# Fitting an antibody to a charged surface on a response regulator

How can an antibody cover nonpolar side chains while also satisfying the acidic and basic groups around them? Burying a greasy surface is generally favorable, but taking water away from a charge is costly unless a partner replaces it. This site on a response regulator from Antarcticirhabdus aurantiaca presents both kinds of chemistry, spread over helices, strands and loops.

The target sequence, which may be one domain of the protein: MTHDSMDQEPRNAFRPQPPSLRNKRVLVVEDDFFVAEETVRDFEDFGAEVVGPVSSLTLAFDVVLNGQAIDGAVLDINLLGERVFPLVDVLRRRGVPCVFATGYDRWTVPTDYQSVPLLQKPVVTAEVARALFG

The starting antibody Fv: VH: QVQLQQPGAELVKPGASVKLSCKASGYNLDHIHIHWVKQRPGRGLEWIGRINFLFGRTKYNEKFKSKATLTVDKPSSTAYMQLSSLTSEDSAVYYCARKNPVTPSNALYWGQGTTVTVSS VL: QAVVTQESALTTSPGETVTLTCRSSTGAITDDHSVNWVQEKPDHLFTGLIGGTSNRLPGVPARFSGSLIGNKAALTITGAQTEDEAIYFCALRDAGVYVFGGGTKLTVL

Modelled complex:
Amino acid sequence: MTHDSMDQEPRNAFRPQPPSLRNKRVLVVEDDFFVAEETVRDFEDFGAEVVGPVSSLTLAFDVVLNGQAIDGAVLDINLLGERVFPLVDVLRRRGVPCVFATGYDRWTVPTDYQSVPLLQKPVVTAEVARALFG
Amino acid sequence: QVQLQQPGAELVKPGASVKLSCKASGYNLDHIHIHWVKQRPGRGLEWIGRINFLFGRTKYNEKFKSKATLTVDKPSSTAYMQLSSLTSEDSAVYYCARKNPVTPSNALYWGQGTTVTVSS
Amino acid sequence: QAVVTQESALTTSPGETVTLTCRSSTGAITDDHSVNWVQEKPDHLFTGLIGGTSNRLPGVPARFSGSLIGNKAALTITGAQTEDEAIYFCALRDAGVYVFGGGTKLTVL
Repeated sequence: MTHDSMDQEPRNAFRPQPPSLRNKRVLVVEDDFFVAEETVRDFEDFGAEVVGPVSSLTLAFDVVLNGQAIDGAVLDINLLGERVFPLVDVLRRRGVPCVFATGYDRWTVPTDYQSVPLLQKPVVTAEVARALFG
Repeated sequence: QVQLQQPGAELVKPGASVKLSCKASGYNLDHIHIHWVKQRPGRGLEWIGRINFLFGRTKYNEKFKSKATLTVDKPSSTAYMQLSSLTSEDSAVYYCARKNPVTPSNALYWGQGTTVTVSS
Repeated sequence: QAVVTQESALTTSPGETVTLTCRSSTGAITDDHSVNWVQEKPDHLFTGLIGGTSNRLPGVPARFSGSLIGNKAALTITGAQTEDEAIYFCALRDAGVYVFGGGTKLTVL
């Protein structure tokens, strides 16, 4: 026999290991109590510091505009609606990466904001880390 | 304007437990973390742990995991620390301190402390 | 398990600038360690000065500033005053766990 089939499987079939969340300060904007609790638990178990969670647009703006130290942001687009886009503008000016968490399709996002990663709920902490820090 | 109220003193016997209170007053307690700190006479400060008011989620110094239990009661705006199996090494001043991670200061505001004396 | 080290004692004079430092056994202190500086005056009077490495609490005099210098955190008192005589503690956070330094006794003569 002229071939050896036992070594044909690709070595790297899995995604790269996500960036560390250790000591990252992550703003979480979410108004559902149980979703927020799970997100805080998951992030804290990975060593992150959660800023919030904040459940209102007003407080989210206060946090971002007041110079609070933030390394990344997870924004519930269902909560914030179209008012999320001015918030993204402020985060961009600060150099803070962000992601949207929602059930919405990416095609419903205005063109200027389609570069923001859109993650379907329930979000996976590893995917958030890749999207914010990868 | 946010204040932390602690009782001034507790006298307890070896082997007993004590539950120390820290009543938080002020607006928007959902973002408040309560930290607990131990100071023995002539010694530095030891961080015991903290608790998130909103979820009751805790983090502990490993040294204190078997000694201290942190809880909150949201309706009364009160955090508690229970110290178990008391010995003379537990005689100290215990502070609660508040931190609000959504404010720019992001610093600790201290209570007055409760002096715990374990004797006899 | 980090050990946080501070100078045990420093002496300064009124009007002078003095810098207190805070070092971690596990490596460089970075901004996300969120260093806190706390002042202890007689009768166990604790006052928070700095949080988030450099943010002064409301009401703290502007002569107090926090920063990172090399691998250490620093508290600088620009133009020290006699009422600044106190013990100063730093605390740093790593993965949600806080560690206090041993404290620096500052004498102002």

Residues are numbered sequentially along each chain, without a standard antibody scheme. All structures and effects on binding described here are computed, and none has been tested by experiment.

In the starting model, heavy-chain CDR-H2 lies against the target helix that carries Phe33, Glu44 and Asp45. CDR-H3 reaches target Val51, Val63 and the loop around Gln68, while the light chain meets target Arg22, Asn23, Arg25 and Glu49. Each trial modifies the best design so far and is compared with it.

## 1. Heavy-chain position 107

Changing heavy-chain alanine 107 to serine gives a predicted loss. Neither residue makes a lasting target contact from this CDR-H3 position. Elsewhere, light-chain Arg93 comes close to target Arg25, and repulsion between these positive charges may contribute, although the link to the new hydroxyl is unclear. Alanine stays.

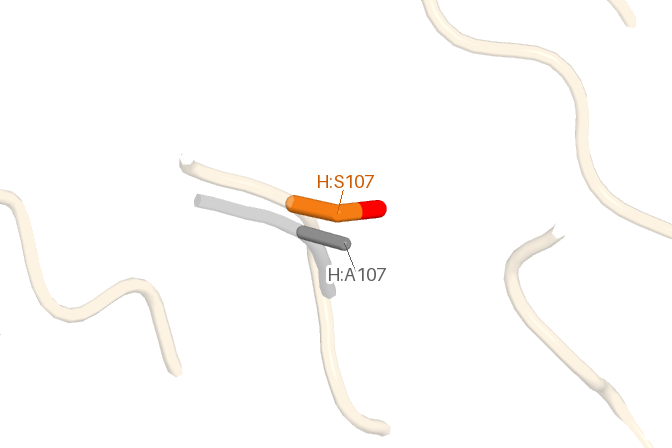
Heavy-chain alanine 107 to serine, with the old side chain gray and the new one orange; target residues, blue in other close-ups, are too distant to appear. The close-ups each come from a single predicted structure, whose polar contacts are dashed; the discussion ignores those that don't recur across predictions.

## 2. Light-chain position 94

With light-chain aspartate 94 changed to glutamate, the antibody is expected to be a much weaker binder. The CDR-L3 aspartate forms a salt bridge with target Arg22 and a hydrogen bond with target Asn23, whereas the variant cannot be placed reliably on the target. Glutamate keeps the charge but adds a methylene group, which suggests that the reach of the carboxylate matters. The substitution is dropped.

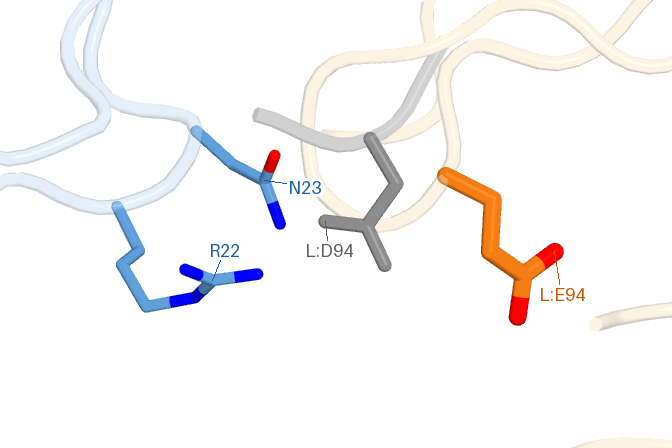
Light-chain aspartate 94 to glutamate, with target Arg22 and Asn23.

## 3. Heavy-chain position 57

The substitution of heavy-chain arginine 57 to proline brings a large predicted loss. From CDR-H2, the arginine rests against target Arg41 and Glu44 and forms salt bridges with Glu44 and Asp45. The variant has no dependable bound model. Proline cannot pair with these acids and also restricts the backbone, so either lost charge or altered loop shape could be responsible. The starting design is retained.

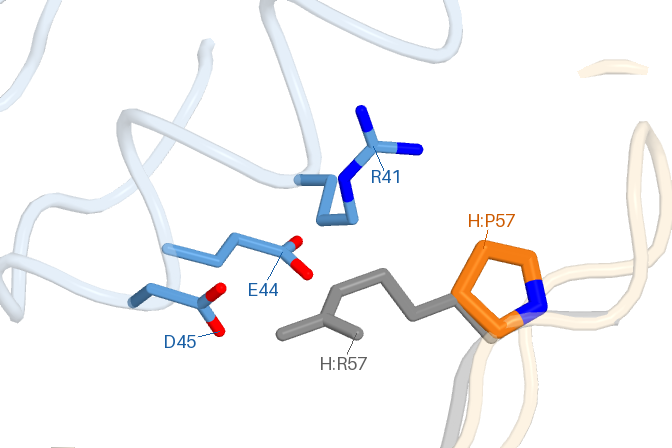
Heavy-chain arginine 57 to proline, overlaid on the earlier pose beside target Arg41, Glu44 and Asp45.

## 4. Heavy-chain positions 52 and 105, light-chain position 96

This trial combines heavy-chain asparagine 52 to serine, heavy-chain serine 105 to aspartate and light-chain glycine 96 to asparagine. The modelled interaction gets stronger.

Neither heavy-chain position touches the target consistently, before or after. In CDR-L3, the glycine's backbone hydrogen bond to target Glu49 gives way to a bond from the asparagine to the backbone of target Ala48. An amide side chain suits exposed backbone because it offers hydrogen bonds without adding charge. That is a plausible source of the gain, but no substitution is tested alone. All three are carried forward.

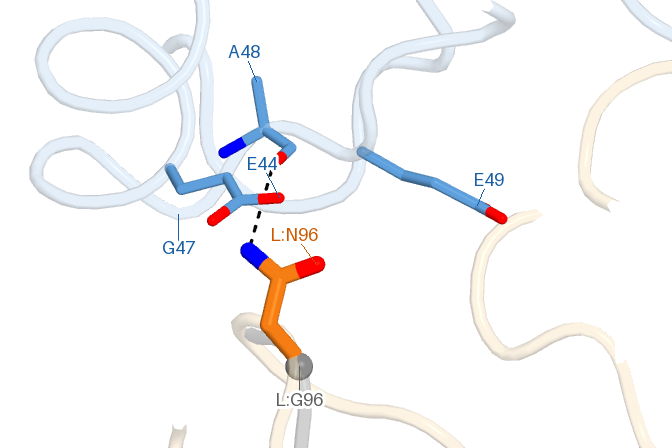
Light-chain glycine 96 to asparagine, with target Glu44, Gly47, Ala48 and Glu49.

## 5. Heavy-chain positions 50 and 55, light-chain position 31

Heavy-chain arginine 50 to lysine, heavy-chain phenylalanine 55 to serine and light-chain aspartate 31 to tyrosine together have a strongly negative predicted effect.

The phenylalanine covers a largely nonpolar target patch made of Phe33, Ala36, Glu37, Val40 and Pro53, which a small polar serine is unlikely to fill. The arginine pairs with target Glu44 and the aspartate with target Arg25; lysine would alter the geometry of the first pairing, and tyrosine lacks the charge for the second. The variant's placement is too uncertain to separate these possibilities, and none of the substitutions is kept.

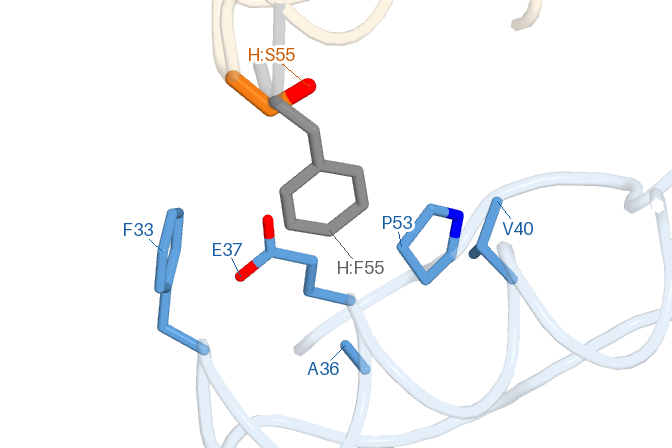
Heavy-chain phenylalanine 55 to serine, overlaid on the earlier pose among target Phe33, Ala36, Glu37, Val40 and Pro53.

## 6. Heavy-chain positions 57 and 103, light-chain position 94

Here the substitutions are heavy-chain arginine 57 to glutamine, heavy-chain threonine 103 to tyrosine and light-chain aspartate 94 to tyrosine. The predicted loss is large, and no trustworthy binding arrangement emerges.

Neutral residues replace charged partners of target Glu44, Asp45 and Arg22. A bulky ring also arrives in CDR-H3, where the threonine's backbone bonds to target Gln68. Lost salt bridges are a reasonable explanation, consistent with trials 2 and 3, but the individual costs are unknown. The set is discarded.

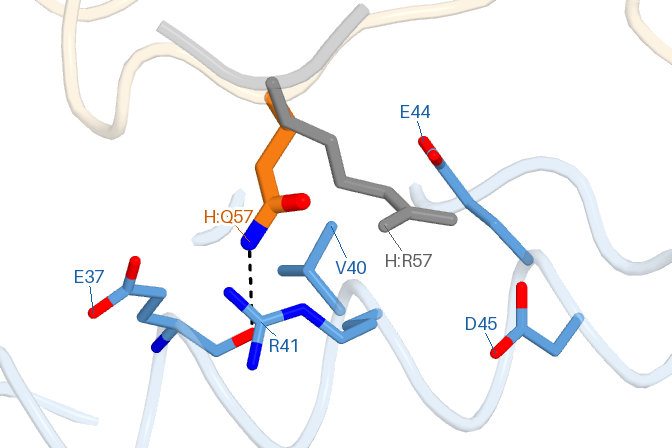
Heavy-chain arginine 57 to glutamine, near target Arg41, Glu44 and Asp45.

## 7. Heavy-chain position 103, light-chain positions 31 and 96

A variant with heavy-chain threonine 103 to serine, light-chain aspartate 31 to leucine and light-chain asparagine 96 to aspartate is expected to be a weaker binder.

Serine preserves the backbone hydrogen bond to target Gln68. Leucine gives up the CDR-L1 salt bridge with target Arg25, while the new aspartate loses the bond to target Ala48 and sits near negatively charged target Glu49. Poorer charge matching probably outweighs the hydrogen bonds gained elsewhere, and some packing against target Phe33 and Arg22 disappears too. The trial 4 design remains the best so far.

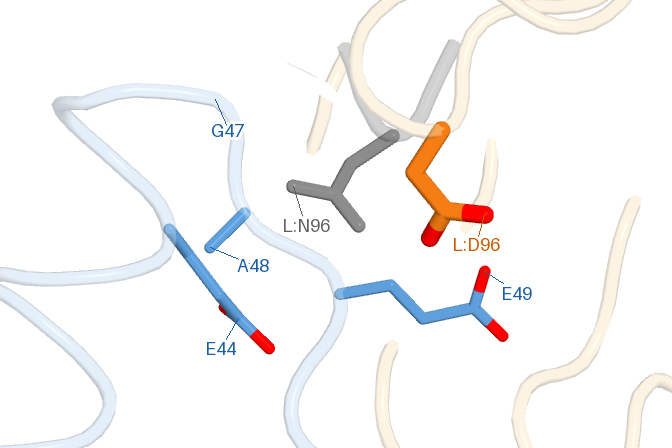
Light-chain asparagine 96 to aspartate, with target Glu44, Gly47, Ala48 and Glu49.

## 8. Heavy-chain positions 33 and 104, light-chain position 94

Heavy-chain histidine 33 to asparagine accompanies heavy-chain proline 104 to methionine and light-chain aspartate 94 to asparagine. The modelled interaction weakens.

A glancing contact between the histidine and target Glu44 vanishes, and methionine lies against target Gly67 where proline meets Asn66. Light-chain Asn94 hydrogen-bonds to target Arg22 and Asn23 but cannot form a salt bridge. The missing charge may matter, as may packing lost at target Phe33, Val51 and Arg22. Nothing is carried forward.

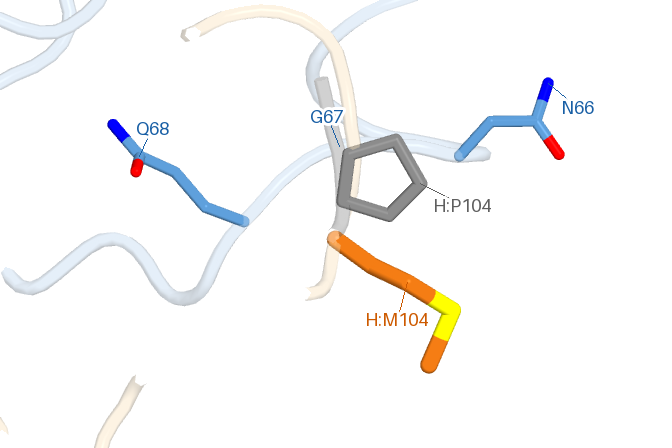
Heavy-chain proline 104 to methionine, beside target Asn66, Gly67 and Gln68.

## 9. Heavy-chain position 104

On its own, heavy-chain proline 104 to asparagine has a negative predicted effect. Proline sits against target Asn66, whereas asparagine only grazes Asn66, Gly67 and Gln68. Light-chain Ala95 also loses its packing with target Arg22. The proline ring may help hold CDR-H3 in a suitable shape, an idea compatible with the methionine variant as well. Proline is kept.

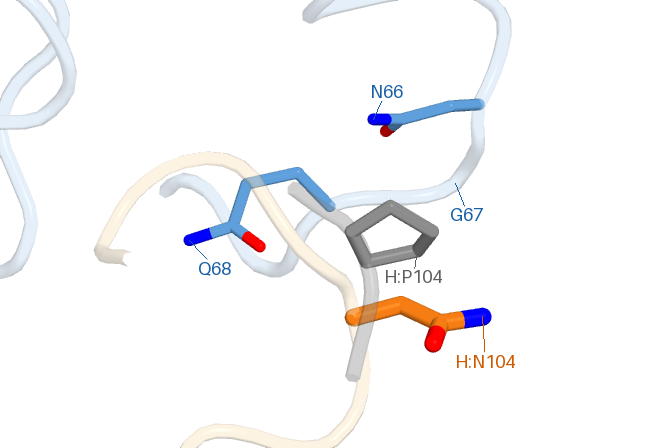
Heavy-chain proline 104 to asparagine, beside target Asn66, Gly67 and Gln68.

## 10. Heavy-chain position 54

Changing heavy-chain leucine 54 to methionine leaves predicted binding about the same. The leucine contacts target Phe33, and the methionine leans on target Pro53 instead. These similarly sized side chains seem to trade one nonpolar contact for another on the patch shared with heavy-chain Phe55. Leucine stays.

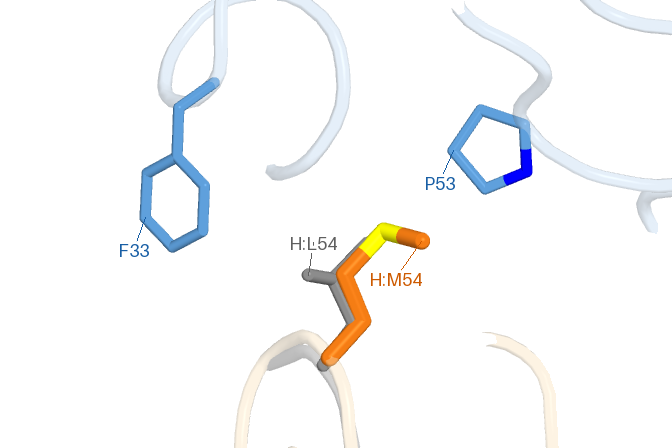
Heavy-chain leucine 54 to methionine, with target Phe33 and Pro53.

## 11. Heavy-chain position 103

The predicted effect of heavy-chain threonine 103 to valine is roughly neutral. Its backbone hydrogen bond to target Gln68 fades to a marginal contact. Valine has the same branched shape with a methyl in place of the hydroxyl, so neither that hydroxyl nor the bond appears decisive here. Threonine is retained.

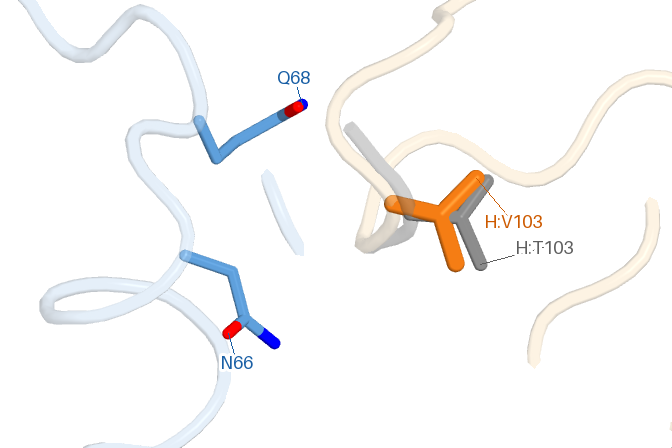
Heavy-chain threonine 103 to valine, with target Asn66 and Gln68.

## 12. Heavy-chain positions 31 and 102, light-chain position 96

This trial joins heavy-chain histidine 31 to isoleucine, heavy-chain valine 102 to isoleucine and light-chain asparagine 96 to serine. The modelled interaction gets much weaker.

In CDR-H1, isoleucine settles against target Gly52 and Leu59, where histidine only brushes Pro53 and Leu59. Heavy-chain Ile102 loses the valine's packing with target Val51 and Val63 and instead forms a backbone hydrogen bond with Gly67, while heavy-chain Pro104 leaves target Asn66. The shorter serine loses the bond to target Ala48. An extra carbon may be enough to displace CDR-H3 from its nonpolar seat, though the combination prevents a firm assignment. The variant is set aside.

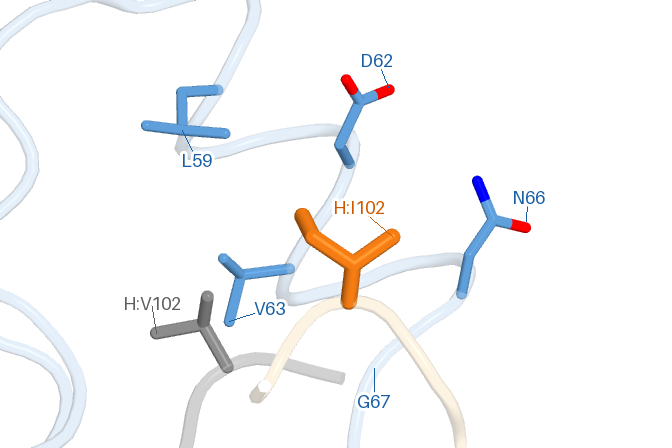
Heavy-chain valine 102 to isoleucine, with the old binder overlaid on the new pose near target Leu59, Val63, Asn66 and Gly67.

## 13. Heavy-chain position 101, light-chain positions 94 and 95

Combining heavy-chain proline 101 to tyrosine, light-chain aspartate 94 to glutamate and light-chain alanine 95 to leucine produces a predicted loss.

Tyrosine keeps the backbone bond to target Gln68 and adds hydrogen bonds to the backbone of target Gly52 and Pro53. Leucine retains the alanine's contacts and also reaches target Gly47. However, glutamate loses the salt bridge with target Arg22 and scarcely meets Asn23, and heavy-chain Val102 parts from target Val51. Given trial 2, the glutamate is a likely liability that the added contacts do not repay. The best design so far is unchanged.

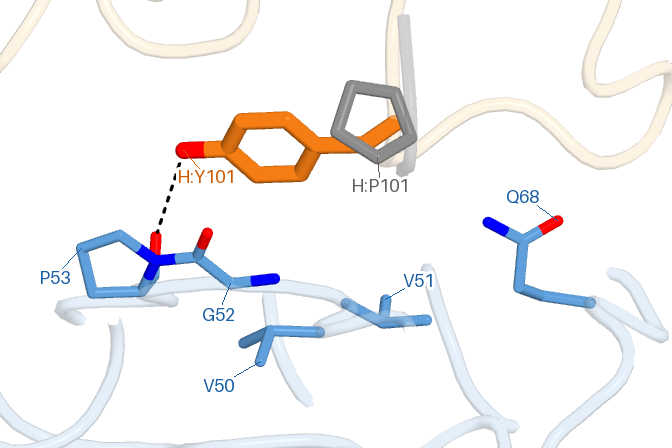
Heavy-chain proline 101 to tyrosine, near target Val51, Gly52, Pro53 and Gln68.

## 14. Heavy-chain position 99

With heavy-chain lysine 99 changed to arginine, the antibody is expected to be a stronger binder. Both side chains form a salt bridge from CDR-H3 to target Glu49, and packing is actually lost between heavy-chain Pro104 and target Asn66 and between light-chain Ala95 and target Arg22. These contacts alone do not explain the gain. Arginine's flat guanidinium group may offer better hydrogen-bond geometry to the carboxylate. The substitution is carried forward.

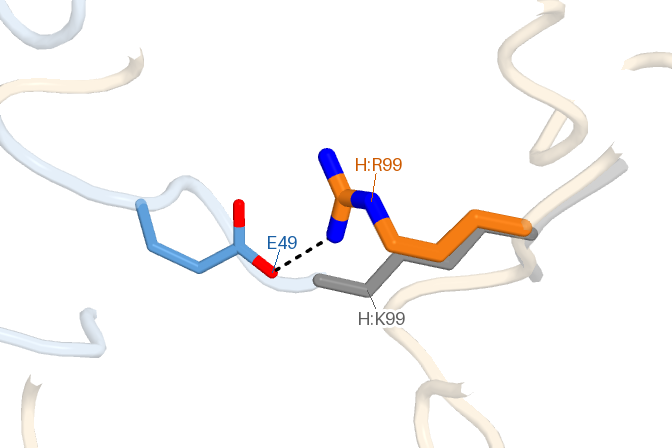
Heavy-chain lysine 99 to arginine, with target Glu49.

## 15. Heavy-chain positions 54 and 99, light-chain position 93

Heavy-chain leucine 54 to glycine, heavy-chain arginine 99 to tyrosine and light-chain arginine 93 to glycine together bring a large predicted loss.

Both arginines pair with target Glu49. Tyrosine still touches and hydrogen-bonds to that acid but supplies no positive charge, and neither glycine holds a target contact. The leucine's packing, now against target Pro53, disappears, along with heavy-chain contacts from His31 to target Pro53, Thr103 to target Gln68 and Pro104 to target Gly67. Leaving target Glu49 without its countercharges is probably an important part of the cost. The substitutions are dropped.

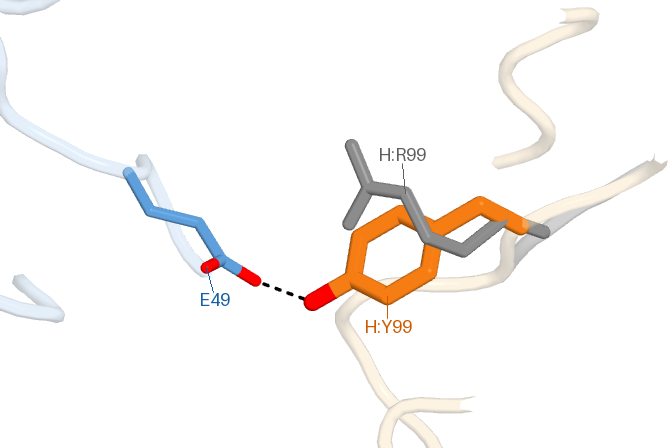
Heavy-chain arginine 99 to tyrosine, with target Glu49.

## The resulting design

The best design overall comes from trial 14: VH: QVQLQQPGAELVKPGASVKLSCKASGYNLDHIHIHWVKQRPGRGLEWIGRISFLFGRTKYNEKFKSKATLTVDKPSSTAYMQLSSLTSEDSAVYYCARRNPVTPDNALYWGQGTTVTVSS VL: QAVVTQESALTTSPGETVTLTCRSSTGAITDDHSVNWVQEKPDHLFTGLIGGTSNRLPGVPARFSGSLIGNKAALTITGAQTEDEAIYFCALRDANVYVFGGGTKLTVL

It carries heavy-chain asparagine 52 to serine, lysine 99 to arginine and serine 105 to aspartate, plus light-chain glycine 96 to asparagine. It is expected to be a much stronger binder than the starting antibody, and its interface is modelled with confidence.

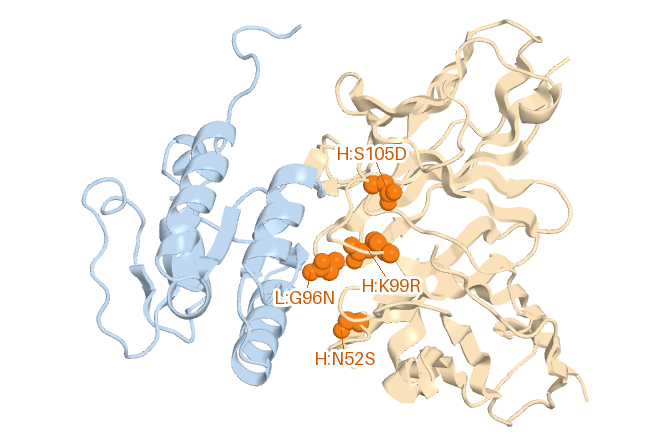
The final complex, with the target pale blue, the antibody pale orange and side chains that differ from the start as orange spheres.

## What this target wants from a binder

The predictions favor charges matched locally. Target Glu44 and Asp45 are served by arginines at heavy-chain positions 50 and 57, and target Glu49 by light-chain Arg93 and heavy-chain Arg99, where arginine outperforms lysine. Target Arg22 and Arg25 pair with light-chain Asp94 and Asp31, respectively. At light-chain position 96, the favored designs use a neutral asparagine to bond with the target backbone.

For the nonpolar patches, the models favor keeping aromatic heavy-chain Phe55 against the helix and compact heavy-chain Val102 against target Val51 and Val63, although neither is varied alone. Proline is preferred at heavy-chain position 104, while heavy-chain positions 54 and 103 tolerate replacements of similar size.

The predictions argue against removing salt-bridge partners, placing an acid beside target Glu49, or lengthening light-chain Asp94, even when the same variant adds contacts elsewhere.